Target, the chemotaxis protein CheW: MSDVNNTNDRSLDDLDDQQNKTDSEEYVTALIDGQLFGIPVLSVQDVLGPQTLANIPLAPPEVAGSLNLRGRIVTAIDLRKRLGMDPADREKSMSIVVDHHGELYSLLIDEVGEVLQVPMQNYERNPATLDPRWRDVSQGIFRLDGRLLVILQVQRLLDIIKVAAAA

Starting design, a 63-residue minibinder: MEEFVLSLSEFLSVFRAARRYRRQGRPSVSFEMPTAEGVVRVRARRESDGLDEYRYLSFELLR

Modelled complex:
Amino acid sequence: MSDVNNTNDRSLDDLDDQQNKTDSEEYVTALIDGQLFGIPVLSVQDVLGPQTLANIPLAPPEVAGSLNLRGRIVTAIDLRKRLGMDPADREKSMSIVVDHHGELYSLLIDEVGEVLQVPMQNYERNPATLDPRWRDVSQGIFRLDGRLLVILQVQRLLDIIKVAAAA
Amino acid sequence: MEEFVLSLSEFLSVFRAARRYRRQGRPSVSFEMPTAEGVVRVRARRESDGLDEYRYLSFELLR
Repeated sequence: MSDVNNTNDRSLDDLDDQQNKTDSEEYVTALIDGQLFGIPVLSVQDVLGPQTLANIPLAPPEVAGSLNLRGRIVTAIDLRKRLGMDPADREKSMSIVVDHHGELYSLLIDEVGEVLQVPMQNYERNPATLDPRWRDVSQGIFRLDGRLLVILQVQRLLDIIKVAAAA
Repeated sequence: MEEFVLSLSEFLSVFRAARRYRRQGRPSVSFEMPTAEGVVRVRARRESDGLDEYRYLSFELLR
């Protein structure tokens, strides 16, 4: 007995991301210096391979430069520097473009992971053992079988740009 | 100037395709996907730390 088992379930899984599971959140995961981070899917516009960046004079050190994305100027943020980590080889860096209040930023990362859907009931606030350098930019965490998924708060990541603009 | 870009919807399509390979238990994969800018070669590797997820190593626009 051969059935048409074409799985509308996979298609329905895709559809329910936005409409039927408001108690769950989805995150694009990113590896940065061996640590797994999450960025809310609803903030993500694009995923980029390595890009050539234009220098921005007088930008804070955490600003890697700018890039032109389909006619729009996008500011690139070096997340390794923002998080107090060692520098990466930018020729191999991936990035995730986020929309923050109508402005686009490219977050440089080492690798892009999968999209994870996690129940918000499993969300925890920052543990006392969280790296102090990340506490200001971490919204919270999820525990994934002995690892932490650290959820980045995009507004806090970008506060360094507000400080530069104030100067 | 490399303007290679995946929209969120294109990235989700890559994720769905990679899930099929993940279900097959493959530790690493390389496959091709059509996008608005052309055919993209995706390379991904499964992390062996128990998360059973792929990490995407590269997206290469093919000419």

The site on CheW consisted mainly of strands and loops, including the stretches Val44 to Thr52 and Glu111 to Leu116, along with Leu144 and Arg147. It mixed hydrophobic side chains with polar and charged ones. All structures and outcomes below are computational predictions, with no experimental test behind them.

Each candidate was made by mutating the template, meaning the best design so far. The first template was the starting design, which could not be placed on CheW with confidence.

## Candidate 1: F4I and R22V

Binder Phe4 lay in a loop and Arg22 in the helix, neither with assignable contacts. Predicted binding was reduced, and the mutations were dropped. The placement remained uncertain, leaving no structural explanation.

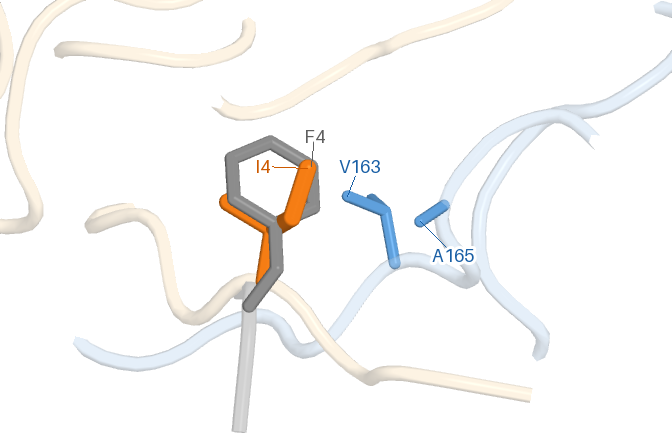
F4I near target Val163 and Ala165, with the old binder overlaid on the new pose, the old side chain gray, the new one orange and target residues blue. Each close-up shows one of several predicted models, with close polar atoms joined by dashes; some don't hold up in repeat predictions, and the text doesn't count them.

## Candidate 2: E2Y and L8F

Neither Glu2, in a binder loop, nor Leu8, in the helix, had known partners. Predicted affinity stayed about level, so the template stood. Phe8 did settle against target Val28, Val41 and Val44 and pair its backbone with Gln45, while Tyr2 grazed target Pro50, but these contacts brought no evident benefit.

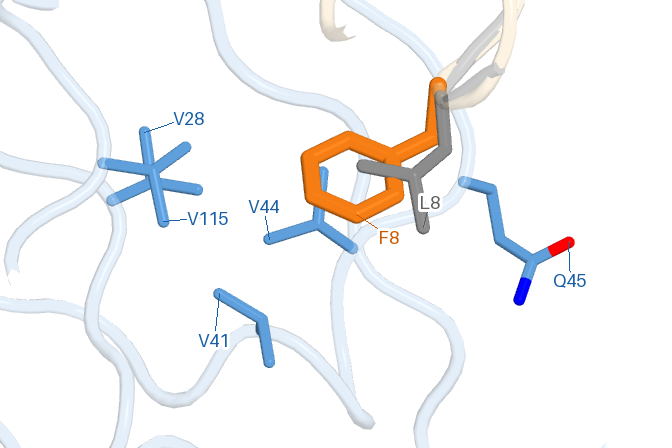
L8F with target Val28, Val41, Val44, Gln45 and Val115.

## Candidate 3: E3G and R22S

These mutations removed charges from binder loop residue Glu3 and helix residue Arg22, whose contacts were undefined. Predicted binding was essentially unchanged, and neither was kept. No reliable binding mode emerged.

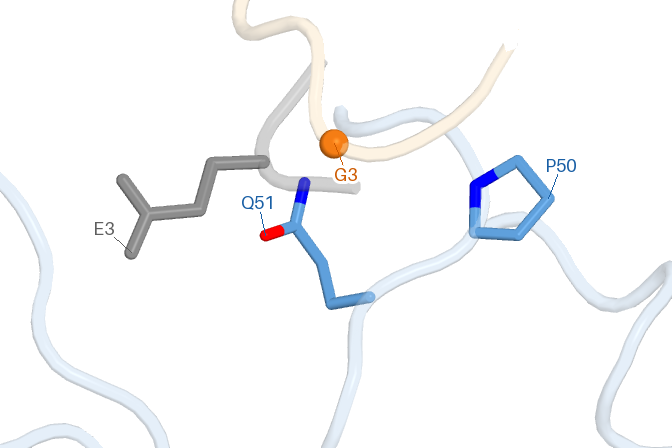
E3G near target Pro50 and Gln51, with the old binder overlaid on the new pose.

## Candidate 4: E47Q and D49Q

The binder's loop acids Glu47 and Asp49, also without established partners, became neutral amides. The modelled interaction was about as strong as before, and its geometry was still unresolved. Both acids stayed in the template.

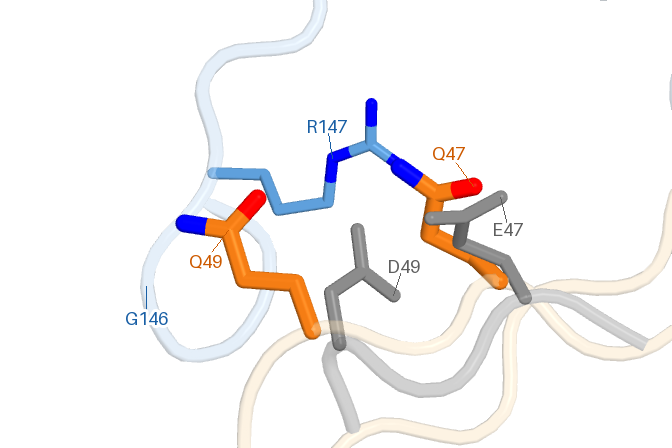
E47Q and D49Q with target Gly146 and Arg147.

## Candidate 5: F59E

Phe59, in the binder's fourth strand, had no assignable contacts. With glutamate there, the candidate was expected to be a weaker binder and was discarded. Losing a hydrophobic ring may have hurt folding or packing, but there was no trustworthy pose to confirm this.

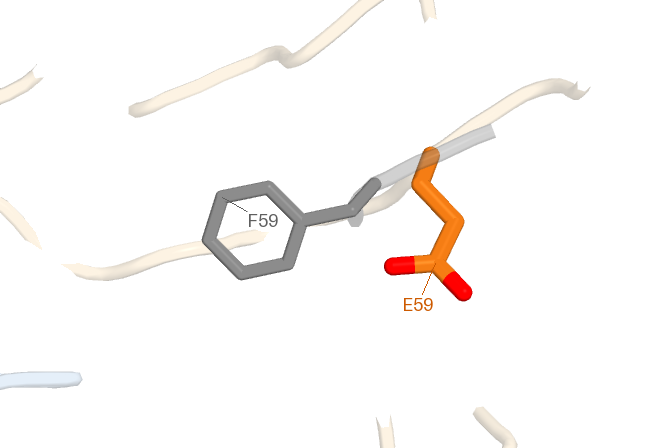
F59E, with the old binder overlaid on the new pose and no target residue close enough to draw.

## Candidate 6: D49G and S58R

Binder Asp49 sat in a loop and Ser58 in the fourth strand, with no defined partners. Predicted affinity hardly moved, and the template was retained. The binder's position on CheW remained unclear.

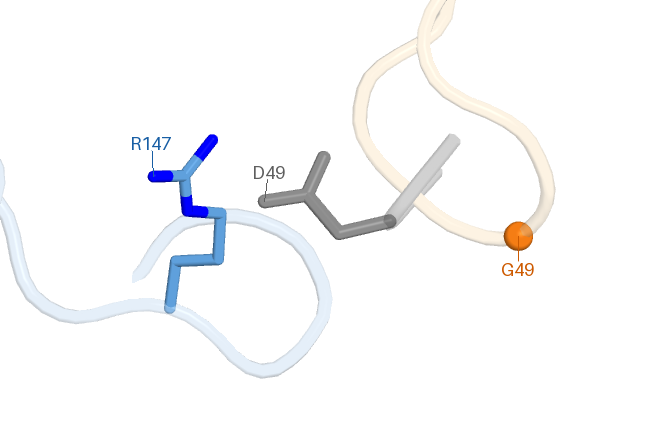
D49G with target Arg147.

## Candidate 7: E53L and Y54F

Binder loop residue Glu53 and its fourth-strand neighbour Tyr54 likewise lacked known contacts. Predicted affinity rose sharply, and this candidate became the template.

The binder now had a defined pose, with Leu53 against target Glu114 and Leu116. Phe54 also rested on Glu114 and hydrogen-bonded to it through its own backbone. Replacing an acid beside Glu114 plausibly relieved repulsion while adding hydrophobic contact, although the mutations' contributions could not be separated.

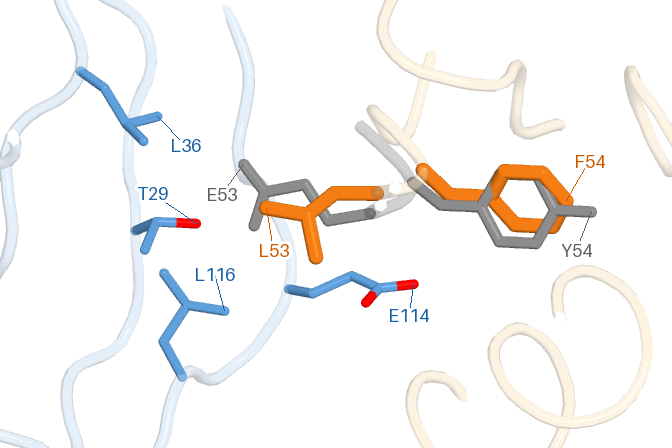
E53L and Y54F with target Thr29, Leu36, Glu114 and Leu116.

## Candidate 8: F15H

Phe15, in the binder helix, lay against target Glu114 and Val115. The modelled interface improved with histidine, which was carried forward.

His15 preserved that packing and added hydrogen bonds to Glu114 and the Val115 backbone, probably satisfying polar groups that a phenyl ring could not. Elsewhere, binder Phe11 reached target Val28, Leu53 reached target Thr29, and Phe54 paired backbones with Glu114.

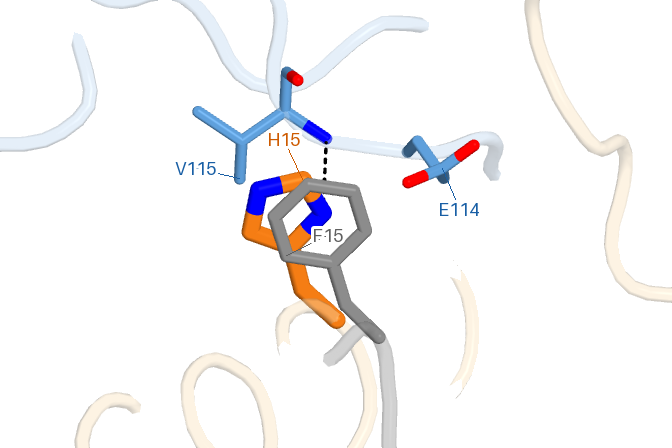
F15H with target Glu114 and Val115.

## Candidate 9: F4Y and R23K

Binder Phe4 touched target Leu48 and Gly49, with its backbone hydrogen-bonded to Gln51; helix residue Arg23 had no persistent partner. The modelled interaction got weaker, and both mutations were rejected.

Tyr4 only brushed target Val47, Lys23 stayed unengaged, and His15 lost its bond to target Glu114. Despite some new packing elsewhere, the added hydroxyl may have unseated the loop, though R23K could not be excluded as a cause.

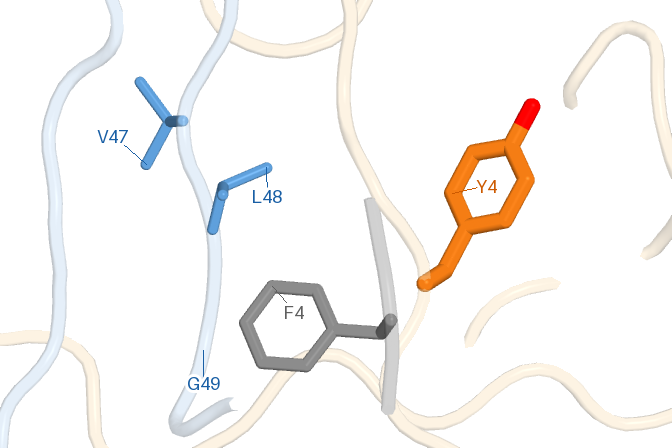
F4Y with target Val47, Leu48 and Gly49.

## Candidate 10: E3N and R19N

Binder Glu3 leaned on target Gln51, and the backbone of helix residue Arg19 hydrogen-bonded to target Glu114. Predicted binding was about the same, leaving the template in place.

Asn3 skimmed target Pro50 and Gln51, Asn19 disengaged, and Phe54 lost part of its hold on Glu114. New packing, from Phe4 to target Val47 and Met94 and from Phe11 to target Val115, may have compensated.

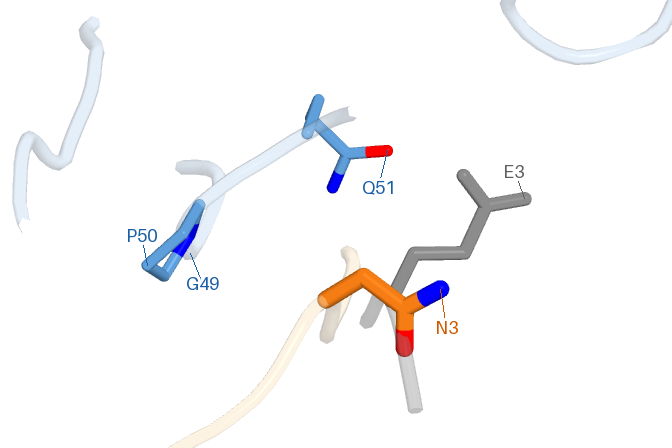
E3N with target Gly49, Pro50 and Gln51.

## Candidate 11: R19E and F54S

Binder Arg19 and Phe54 both bonded to target Glu114 through their backbones, and Phe54 also packed against it. Predicted affinity fell steeply, and neither mutation was kept.

Glu19 put a negative charge near Glu114, while Ser54 made no lasting contact. The His15 bond to Glu114 disappeared, as did a salt bridge from binder Glu47 to target Arg147. Repulsion, loss of the ring, or both could have been responsible.

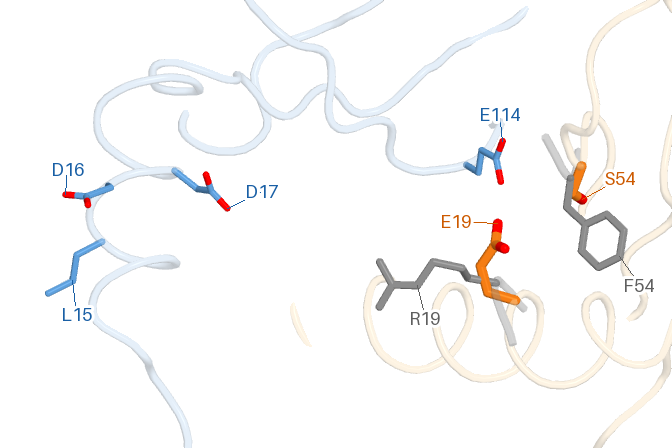
R19E and F54S with target Leu15, Asp16, Asp17 and Glu114.

## Candidate 12: L6Y

Leu6, in the binder's first strand, paired its backbone with target Val47. The modelled interface deteriorated greatly, so leucine stayed. Tyr6 made the same backbone bond, and the contacts did not explain the loss. The larger side chain may have fitted poorly within the binder itself.

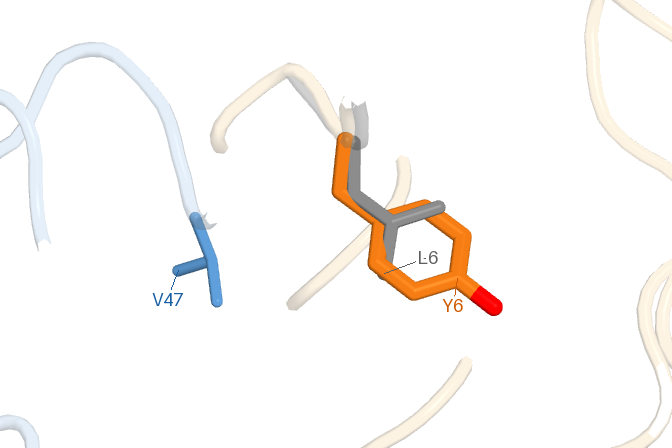
L6Y with target Val47.

## Candidate 13: L51V and Y56F

Binder loop residue Leu51 touched target Leu144 and Arg147. Tyr56, in the fourth strand, lay along target Val112, Gly113 and Glu114, pairing backbones with Val112. The candidate was expected to be a stronger binder and became the template.

Val51 and Phe56 kept the same partners, and binder Ala18 gained contact with Glu114. Trimming the side chains perhaps allowed a closer fit, but neither mutation was tested alone.

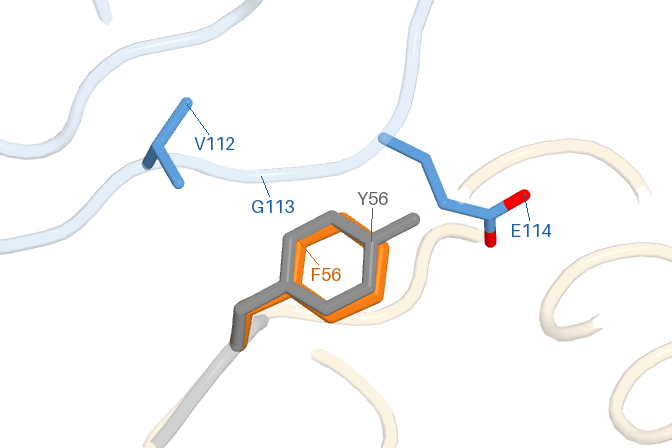
Y56F with target Val112, Gly113 and Glu114.

## Candidate 14: V5I and L8R

Val5, in the binder's first strand, touched target Leu48 and Leu69. Leu8 sat against target Val41 and Val44 and paired backbones with Gln45. Predicted binding was effectively unchanged, and the mutations were not adopted.

Ile5 kept valine's partners. Arg8 retained the backbone pairing, lay along Gln45 and hydrogen-bonded to the target backbone at Leu42 and Val44, while Glu3 lost its bond to the backbone of target Thr52. The new polar contacts apparently balanced what was lost.

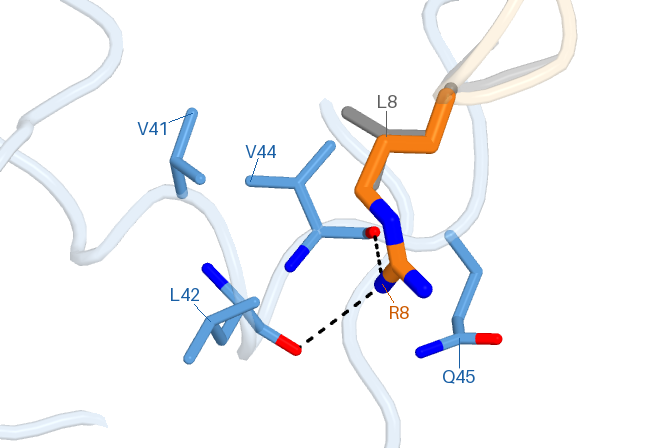
L8R with target Val41, Leu42, Val44 and Gln45.

## Candidate 15: E3T and H15Y

Binder Glu3 touched target Gln51 and hydrogen-bonded to Thr52, while His15 bonded to target Glu114 and the Val115 backbone. The modelled interaction got much weaker, and the template stood.

Thr3 bonded instead to target Gln51 and the Pro50 backbone. Tyr15 kept histidine's packing but none of its hydrogen bonds, and binder Ala18 and Leu53 lost contact with target Glu114 and Thr29, respectively. A bulky ring at position 15 was the likelier cause, given the earlier result with phenylalanine, though E3T may have contributed.

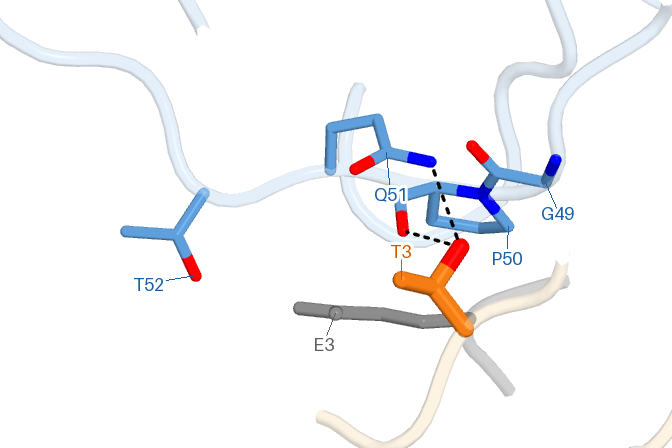
E3T with target Gly49, Pro50, Gln51 and Thr52.

## Candidate 16: E3S and H15D

The same binder residues were mutated: Glu3, beside target Gln51 and Thr52, and His15, beside target Glu114 and Val115. Predicted affinity held roughly steady, and neither mutation was carried forward.

Ser3 hydrogen-bonded as Thr3 had. Asp15 placed a like charge near Glu114 but kept the packing and the bond to the Val115 backbone. Binder Arg19 formed a salt bridge with Glu114 and also bonded to that backbone, possibly offsetting the repulsion.

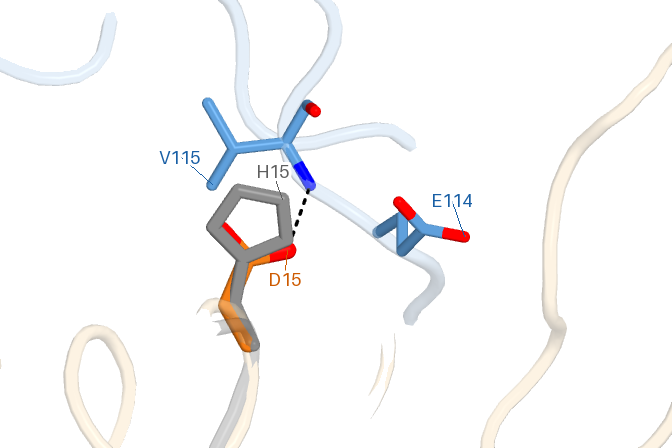
H15D with target Glu114 and Val115.

## The resulting design

The best design overall was candidate 13: MEEFVLSLSEFLSVHRAARRYRRQGRPSVSFEMPTAEGVVRVRARRESDGVDLFRFLSFELLR

It carried F15H, L51V, E53L, Y54F and Y56F. Predicted binding was greatly improved over the start, and the interface was modelled with confidence.

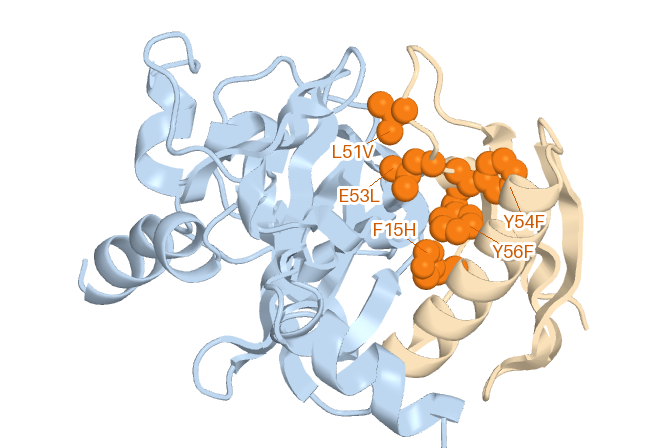
The final complex, with CheW pale blue, the binder pale orange and side chains that differ from the start as orange spheres.

## What CheW wanted from a binder

The predictions favored backbone pairing along two target stretches. Binder Phe4, Leu6 and Leu8 paired with target Gly49, Val47 and Gln45, while binder Phe54 and Phe56 paired with target Glu114 and Val112. Hydrophobic side chains at binder positions 4, 5, 11 and 59 supplied the surrounding packing, and binder Glu47 and Arg55 formed salt bridges with target Arg147 and Glu111.

Target Glu114 was the hub. Around it, the predictions favored leucine at binder position 53 and phenylalanine at 54 and 56, along with valine at 51 against target Leu144, although these arrived in pairs. Position 15 suited a compact polar side chain able to bond to the target's Val115 backbone: histidine helped, and aspartate was tolerated alongside E3S with Arg19 nearby. Binder positions 3 and 8 appeared more permissive.

The predictions argued against tyrosine at binder position 6, phenylalanine at 15 and, in the starting design, glutamate at 59. Paired mutations also cautioned against tyrosine at 4 or 15, and against combining an acid at 19 with loss of the ring at 54.